# Nanobody design against a Sulfodiicoccus acidiphilus CRM domain-containing protein

Target, the CRM domain-containing protein: MSVGKRGLTEGSLNEISKRLKREGILKVRMRVAVEDRERFAVDASRRLGAKLLEVRGNTFIVVRDEASTGRGKGSS

Starting nanobody, numbered sequentially along its chain: QVQLQESGGGLVQAGGSLRLSCAASGRTSSTDVVAWFRQTPGKEREFVAAISLSRNRALYADSVKGRLTISRGNAKNTVSLQMNVLKPDDTAVYYCAALVFTRGENKDYWGQGTQVTVSS

Modelled complex:
Amino acid sequence: MSVGKRGLTEGSLNEISKRLKREGILKVRMRVAVEDRERFAVDASRRLGAKLLEVRGNTFIVVRDEASTGRGKGSS
Amino acid sequence: QVQLQESGGGLVQAGGSLRLSCAASGRTSSTDVVAWFRQTPGKEREFVAAISLSRNRALYADSVKGRLTISRGNAKNTVSLQMNVLKPDDTAVYYCAALVFTRGENKDYWGQGTQVTVSS
């Protein structure tokens, strides 16, 4: 799963969120040129309502977080 | 490509401890993450704990933080979940999952599950 030059658009956040709710764990590749990859990954995780496991190189790994979605409305 | 087998489940009294193990076989060298999820009847699987094998870093659900510890096991290609101060609410089938990232694709592999039952 990749994030393009525009970063975390509403469309890409929705796609990542849907896949994360289905799969539970997801590795996301950052295609943007960012000065602070850790900060980008932390912000992405917060906006996804997910827990951040790891930032490594141009990737970060997020895990579904039941508590952050309020009612756990994620399917499957 | 990756097969996972959980073990160590069983019946335990509240306040007790169990150690779950997840043994991986097959093409295990590409595995990035091993995680534990749990499921009770009528509910969706919920995240419990995960470990990044490349950085040896752990992450926990808030409901289990401080009571459960995920780590690499003593045997090769194993991951353990040490479960302390168990509560009836911890009763569930516990599943081990592996995330493999190969050629830019995420692939998830799941074990068959092991039952943990915590009696009061």
């Amino acid at each position: 799963m990749s994030v393009g030059k525009r970063g975390l658009t509403e469309g890409s956040l929705n796609e990542i969120s849907k896949r994360l709710k289905r799969e539970g764990i997801l590795k996301v590749r950052m295609r943007v040129a960012v000065e602070d990859r850790e900060r980008f990954a932390v912000d992405a995780s917060r906006r996804l309502g997910a827990k951040l496991l790891e930032v490594r190189g141009n990737t970060f790994i997020v895990v579904r977080d039941e508590a952050s979605t309020g009612r756990g409305k994620g399917s499957s | 490509q990756v097969q996972l087998q959980e073990s160590g489940g069983g019946l335990v009294q509240a306040g007790g401890s169990l150690r779950l193990s997840c043994a991986a076989s097959g093409r295990t060298s590409s595995t990035d993450v091993v995680a534990w999820f749990r499921q009770t009847p009528g509910k969706e699987r919920e995240f419990v704990a995960a470990i990044s094998l490349s950085r040896n870093r752990a992450l926990y659900a808030d409901s289990v933080k401080g009571r459960l510890t995920i780590s690499r096991g003593n045997a090769k290609n194993t991951v353990s979940l040490q479960m302390n101060v168990l509560k009836p609410d911890d009763t569930a089938v516990y599943y081990c999952a592996a995330l493999v990232f190969t050629r830019g694709e995420n692939k998830d592999y799941w074990g068959q599950g092991t039952q943990v039952t915590v009696s009061s």

All structures and binding outcomes here were predicted by computation, and none was measured.

## Round 1: Phe101→Met + Asn106→Leu

In the binder's CDR3, Phe101 rested against target Lys27, while Asn106 touched target Leu26 and Lys27 and hydrogen-bonded to the latter's backbone. For this binder, the changes were predicted to hinder binding severely. The variant could not be placed reliably on the target. Losing the ring, the hydrogen bond or both may have unsettled the loop.

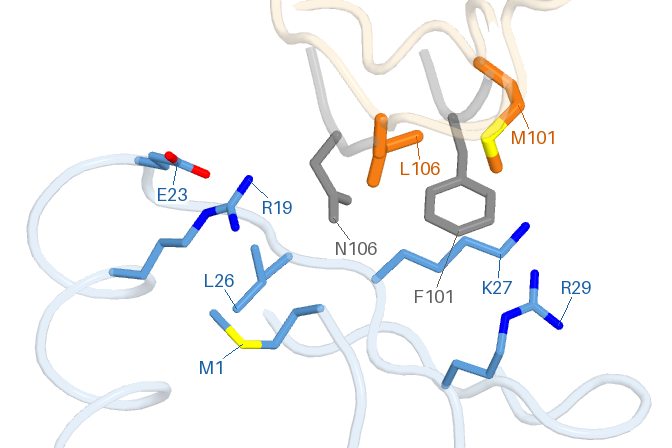
Phe101→Met + Asn106→Leu laid onto the earlier pose near target Leu26 and Lys27, with old side chains gray, new ones orange and target residues blue. The close-ups each come from a single predicted structure, whose polar contacts are dashed; the text goes by what most predictions agree on, which may be fewer bonds.

## Round 2: Leu99→Ile

CDR3 Leu99 lay against target Ile25. With this change, binding was expected to increase, and the variant became the incumbent. Ile99 kept that contact, and binder Phe101 gained target Ile25 and Leu26, though some contacts elsewhere lapsed. Branching nearer the backbone may have seated the loop better on this hydrophobic strand.

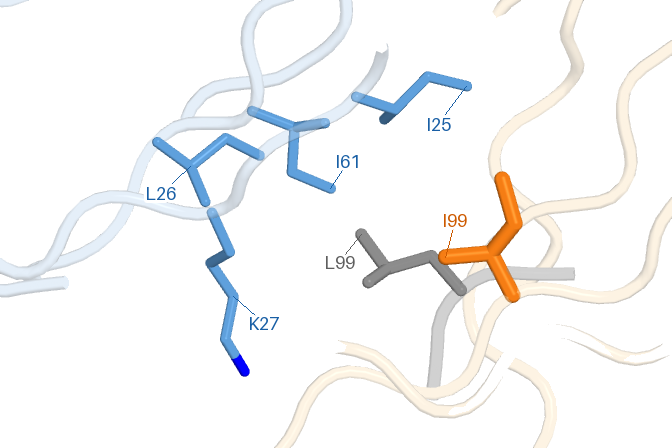
Leu99→Ile with target Ile25, Leu26, Lys27 and Ile61.

## Round 3: Arg55→Gln + Phe101→Ile

CDR2 Arg55 touched target Glu54 and sat near the like-charged target Arg56. Binder Phe101 covered target Ile25, Leu26, Lys27 and Ile61. Should the binder carry both changes, its predicted affinity would fall sharply. Gln55 removed the like-charge pairing and hydrogen-bonded to the backbone of target Val55, but Ile101 retained only Lys27 and Ile61. The reduced hydrophobic coverage possibly outweighed any electrostatic relief.

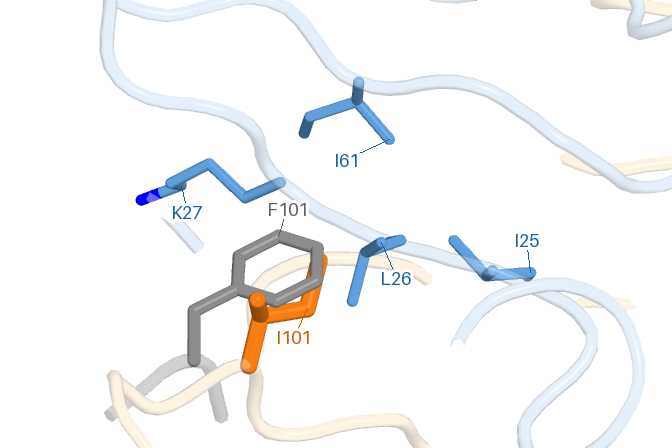
Phe101→Ile with target Ile25, Leu26, Lys27 and Ile61.

## Round 4: Phe101→Tyr

Binder Phe101 spanned target Ile25 through Lys27 and reached Ile61. Adding a hydroxyl was predicted to hinder binding. The pose shifted, and Tyr101 kept target Lys27 and hydrogen-bonded to Arg29, leaving its hydrophobic partners. That polar contact apparently did not repay the lost packing.

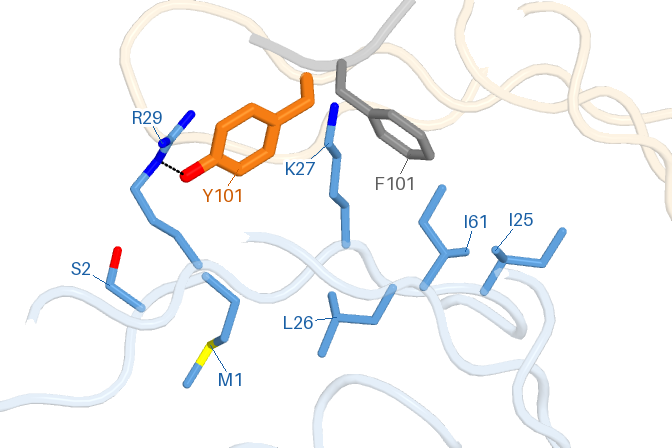
Phe101→Tyr with target Ile25, Leu26, Lys27, Arg29 and Ile61.

## Round 5: Ala50→Gly + Arg57→Tyr + Asn106→Asp

CDR2 Ala50 and Arg57 only grazed target Leu53. Binder Asn106 now hydrogen-bonded to target Glu23 and the Ile25 backbone. Binding of this variant was expected to drop far below the incumbent's. Gly50 and Tyr57 remained marginal, while Asp106 formed a salt bridge with target Arg29 in a shifted pose. Binder Phe101 lost target Ile25, which may have contributed, but no single change could be blamed.

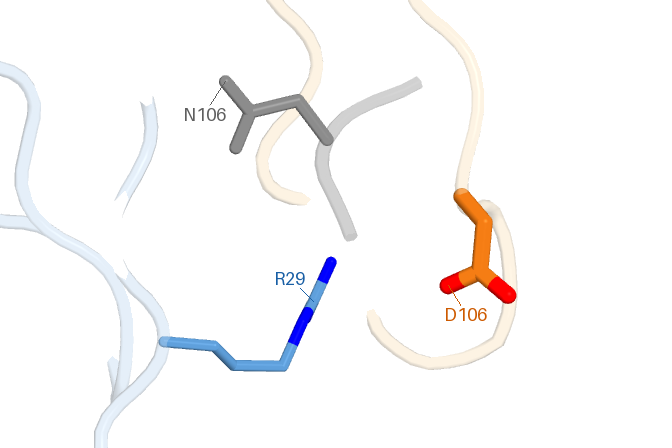
Asn106→Asp with target Arg29, the old binder laid onto the new pose.

## Round 6: Ala58→Ile + Asn106→Tyr

CDR2 Ala58 skimmed target Leu53, and binder Asn106 held its hydrogen bonds to target Glu23 and Ile25. With these changes, modelled affinity fell steeply. Ile58 gained nothing, and Tyr106 merely brushed target Glu23, Ile25 and Lys27. Giving up hydrogen bonds without gaining firm packing was a plausible cause.

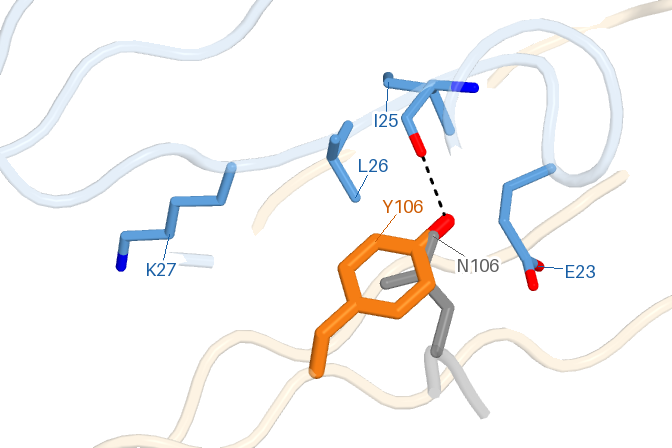
Asn106→Tyr with target Glu23, Ile25, Leu26 and Lys27.

## Round 7: Ser54→Arg + Ile99→Phe + Asn106→Asp

CDR2 Ser54 hydrogen-bonded to target Arg56. In CDR3, Ile99 touched target Ile25, and Asn106 bonded to Glu23 and Ile25. Together, the changes were predicted to help binding, making this the incumbent.

In a shifted pose, binder Arg54 formed a salt bridge with target Glu54, binder Asp106 with target Lys27, and binder Asp32 with target Arg56. Phe99 bridged target Ile25 and Ile61. Complementary charges around a hydrophobic center probably suited this surface, although Asp106 had also appeared in round 5, so its value remained uncertain.

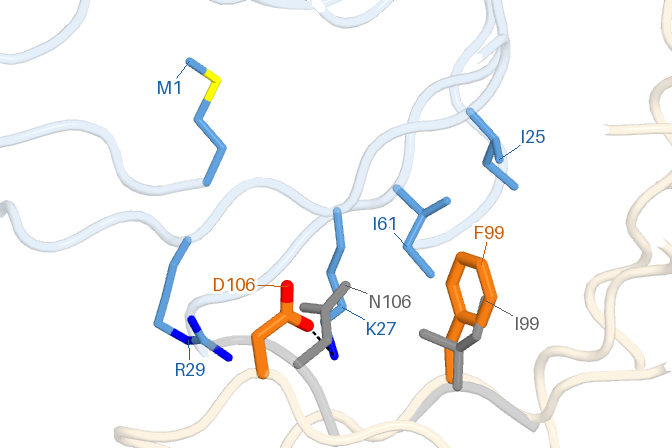
Ile99→Phe + Asn106→Asp with target Ile25, Lys27 and Ile61, the old binder laid onto the new pose.

## Round 8: Ser29→Arg + Phe99→Pro + Asp106→Gly

CDR1 Ser29 had no stable partner. Binder Phe99 covered target Ile25 and Ile61, and Asp106 paired with target Lys27. Binding was expected to decrease relative to the incumbent. The nanobody docked differently, with Pro99 on target Leu53, Arg29 grazing target Glu66 and Gly106 grazing target Lys51. Removing both a ring and a salt bridge likely undermined the previous pose.

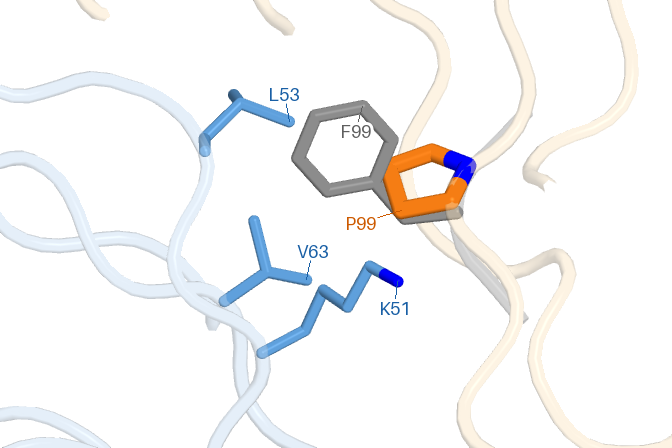
Phe99→Pro with target Lys51, Leu53 and Val63, the old binder laid onto the new pose.

## Round 9: Phe101→Tyr + Lys107→Glu

Binder Phe101 now lay across target Glu54, Arg56, Thr59 and Ile61, while CDR3 Lys107 made no lasting contact. Carrying both changes, the binder lost much of its predicted affinity. Glu107 found no partner, Tyr101 moved to target Lys27 and Ile61, and framework Phe47 left target Gly24 and Ile25. As in round 4, the hydroxyl may have displaced the pose, though the charge reversal could also have mattered.

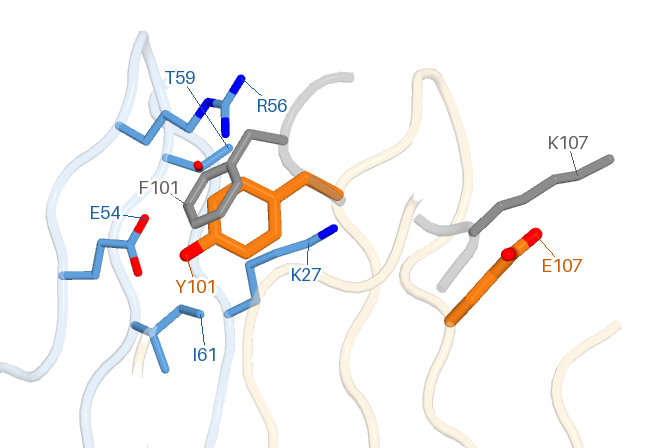
Phe101→Tyr + Lys107→Glu with target Lys27, Glu54, Arg56, Thr59 and Ile61.

## Round 10: Leu59→Trp + Phe99→Tyr + Phe101→Ser

CDR2 Leu59 contacted target Lys51, Leu53 and Val63. Binder Phe99 covered target Ile25 and Ile61, and Phe101 the patch around target Thr59. The combination was predicted to hinder binding greatly. The pose shifted, Trp59 lost target Leu53, and Tyr99 kept its partners. Ser101 hydrogen-bonded to target Thr59 but reached nothing else, suggesting it was too small to replace the ring.

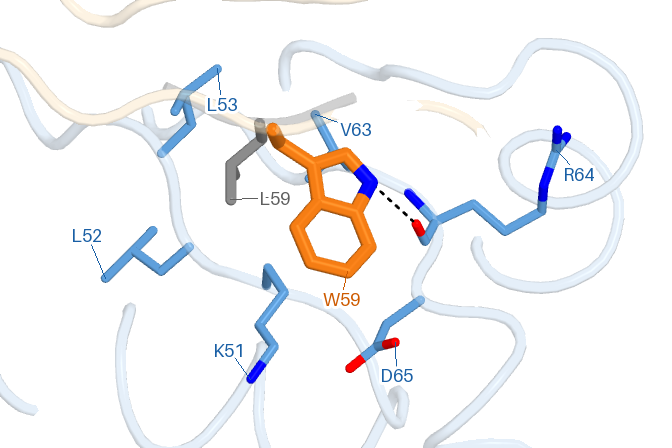
Leu59→Trp with target Lys51, Leu53 and Val63.

## Round 11: Asp32→Glu

CDR1 Asp32 formed a salt bridge with target Arg56. With this change, binding was expected to stay about level, and the incumbent was retained. Glu32 made the same bridge, so the flexible arginine seemed to accept either length of acid.

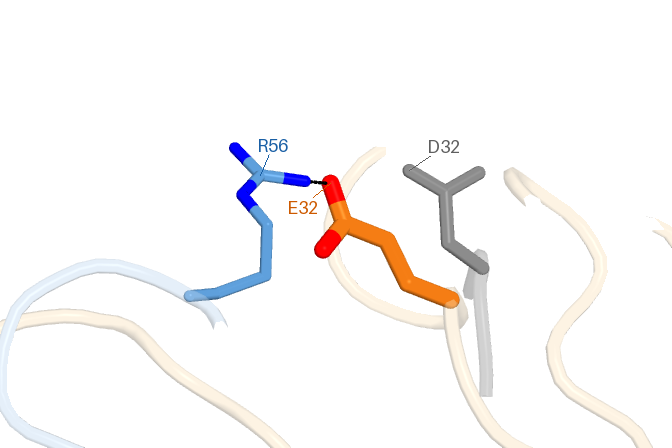
Asp32→Glu with target Arg56.

## Round 12: Arg57→Val + Phe101→Lys

Binder Arg57 touched target Leu53 and hydrogen-bonded to the Leu52 backbone, while Phe101 covered target Glu54, Arg56, Thr59 and Ile61. Predicted affinity fell sharply with these changes. Val57 hardly reached Leu53, and Lys101 kept only Arg56. The pose shifted, and binder Arg55 lost its salt bridges to target Glu38 and Glu54. A positive charge beside target Arg56 was probably a poor substitute for the ring.

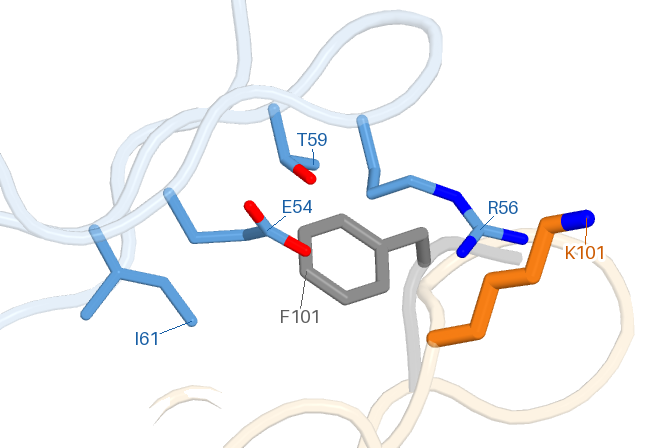
Phe101→Lys with target Glu54, Arg56, Thr59 and Ile61.

## Round 13: Ile51→Gly + Phe99→Tyr + Phe101→Trp

CDR2 Ile51 just brushed target Leu53. Binder Phe99 lay on target Ile25 and Ile61, and Phe101 on the Arg56 patch. For this binder, the set was predicted to be roughly binding-neutral, so the incumbent stood. Gly51 stayed peripheral, and Tyr99 traded target Ile25 for Lys27. Trp101 kept target Glu54, Arg56 and Ile61 and hydrogen-bonded to Thr59 and the Arg56 backbone. A large ring seemed acceptable when it stayed on this patch.

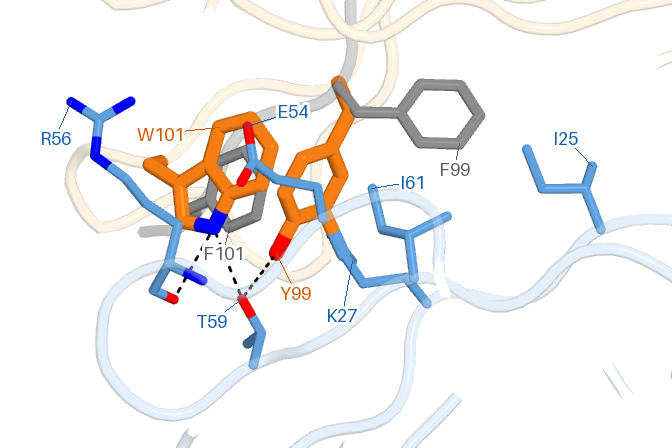
Phe99→Tyr + Phe101→Trp with target Ile25, Lys27, Glu54, Arg56, Thr59 and Ile61.

## Round 14: Ile51→Lys + Arg55→Asn + Phe99→Trp

Binder Ile51 grazed target Leu53, Arg55 paired with target Glu38 and Glu54, and Phe99 bridged target Ile25 and Ile61. Binding of the variant was expected to decrease. In a shifted pose, Lys51 remained marginal, Asn55 touched target Glu54 without a salt bridge, and Trp99 kept only target Ile25. Lost charge pairing and excess bulk were both possible causes.

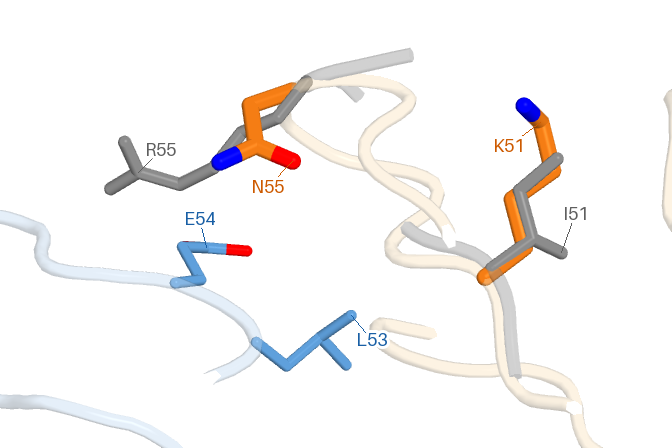
Ile51→Lys + Arg55→Asn with target Leu53 and Glu54, the old binder laid onto the new pose.

## Round 15: Ala50→Phe + Phe99→Arg + Phe101→Leu

Binder Ala50 lightly touched target Ile25 and Leu53, while Phe99 and Phe101 shared target Ile61. With all these changes, modelled affinity dropped steeply, and no dependable pose emerged. Contacts therefore offered no explanation, though an arginine facing isoleucines, crowding at position 50 or the lost rings could have contributed.

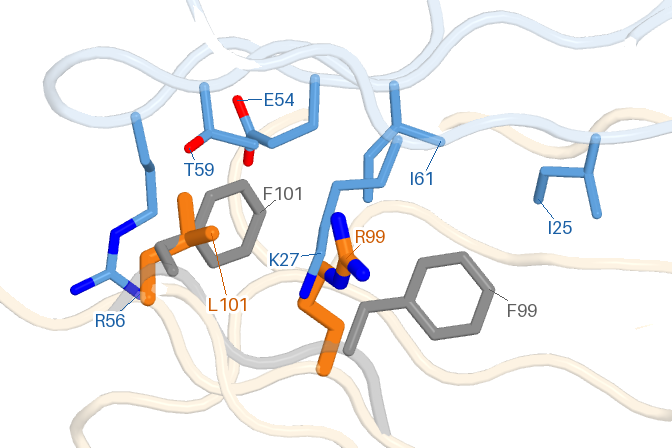
Phe99→Arg + Phe101→Leu laid onto the earlier pose near target Ile25, Arg56 and Ile61.

## Round 16: Phe101→His + Asp108→Tyr

Binder Phe101 covered the target's Arg56 patch, and CDR3 Asp108 formed a salt bridge with target Lys27. The pair was predicted to hinder binding severely. His101 only skimmed target Lys27 and Arg56. Tyr108 leaned on target Ile25 and hydrogen-bonded to its backbone, which apparently could not offset the lost packing and salt bridge.

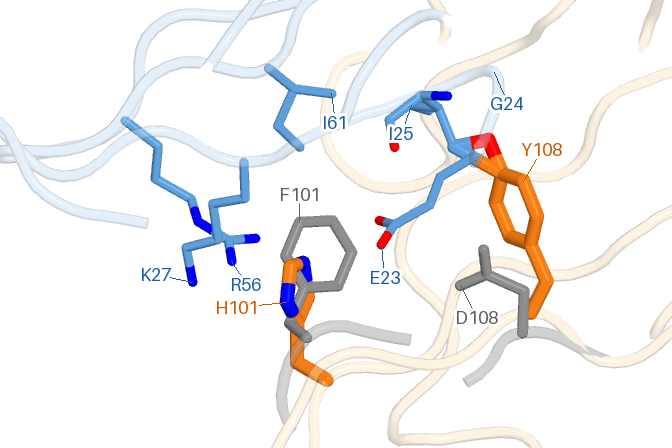
Phe101→His + Asp108→Tyr with target Ile25, Lys27, Arg56 and Ile61, the old binder laid onto the new pose.

## Round 17: Arg57→Leu + Asp106→Phe

Binder Arg57 touched target Leu53 and bonded to the Leu52 backbone, and Asp106 paired with target Lys27. With both changes, binding was expected to increase, and the variant became the incumbent.

Leu57 kept target Leu53, which binder Val33 also regained. Phe106 spread across target Lys27, Arg56, Thr59 and Ile61, while binder Phe99 left target Ile25 and Ile61. Broader nonpolar contact, including with the long lysine and arginine side chains, may have outweighed the lost polar bonds. Tyr106 had found no such seat in the earlier pose of round 6. Neither change was tested alone.

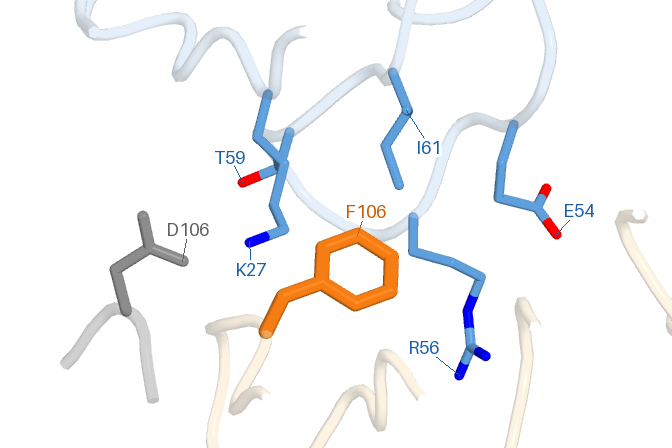
Asp106→Phe with target Lys27, Arg56, Thr59 and Ile61, the old binder laid onto the new pose.

## The best design

The round 17 variant was best overall, with a confidently modelled interface and far better predicted binding than the start. It carried Ser54→Arg + Arg57→Leu + Leu99→Phe + Asn106→Phe.

Final nanobody: QVQLQESGGGLVQAGGSLRLSCAASGRTSSTDVVAWFRQTPGKEREFVAAISLRRNLALYADSVKGRLTISRGNAKNTVSLQMNVLKPDDTAVYYCAAFVFTRGEFKDYWGQGTQVTVSS

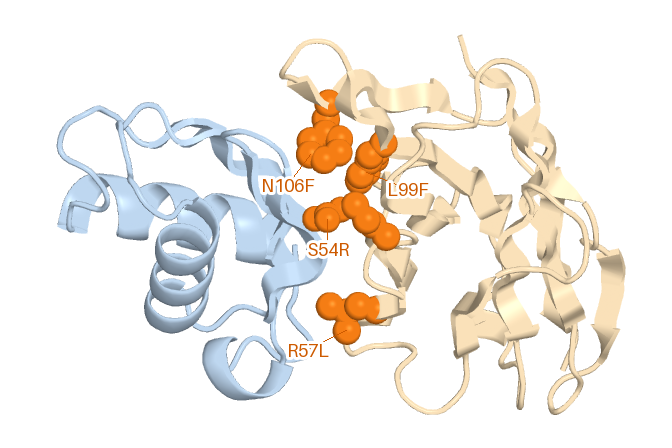
The whole final complex, with the target pale blue, the binder pale orange and side chains differing from the start as orange spheres.

## What this target wants from a binder

The predictions favored nonpolar coverage of the target's strands. Binder Phe37 and Phe47 covered target Ile25, while Val33, Leu57 and Leu59 surrounded target Leu53. In CDR3, Phe99 lay on target Lys27, Phe101 on Arg56 and Gly57, and Phe106 across Lys27, Arg56, Thr59 and Ile61.

They also favored matched charges: Asp or Glu at binder position 32 for target Arg56, binder Arg54 for target Glu54, binder Glu105 for target Arg29, and binder Asp108 for target Lys27.

The predictions argued against replacing binder Phe101 with tyrosine or with smaller or charged residues; only a tryptophan-containing variant held level. Variants with proline, arginine or tryptophan at binder position 99, or without binder Arg55, also fared worse. Most changes were made in combination, so these preferences were tentative, but new polar contacts generally did not compensate for losing a well-seated ring.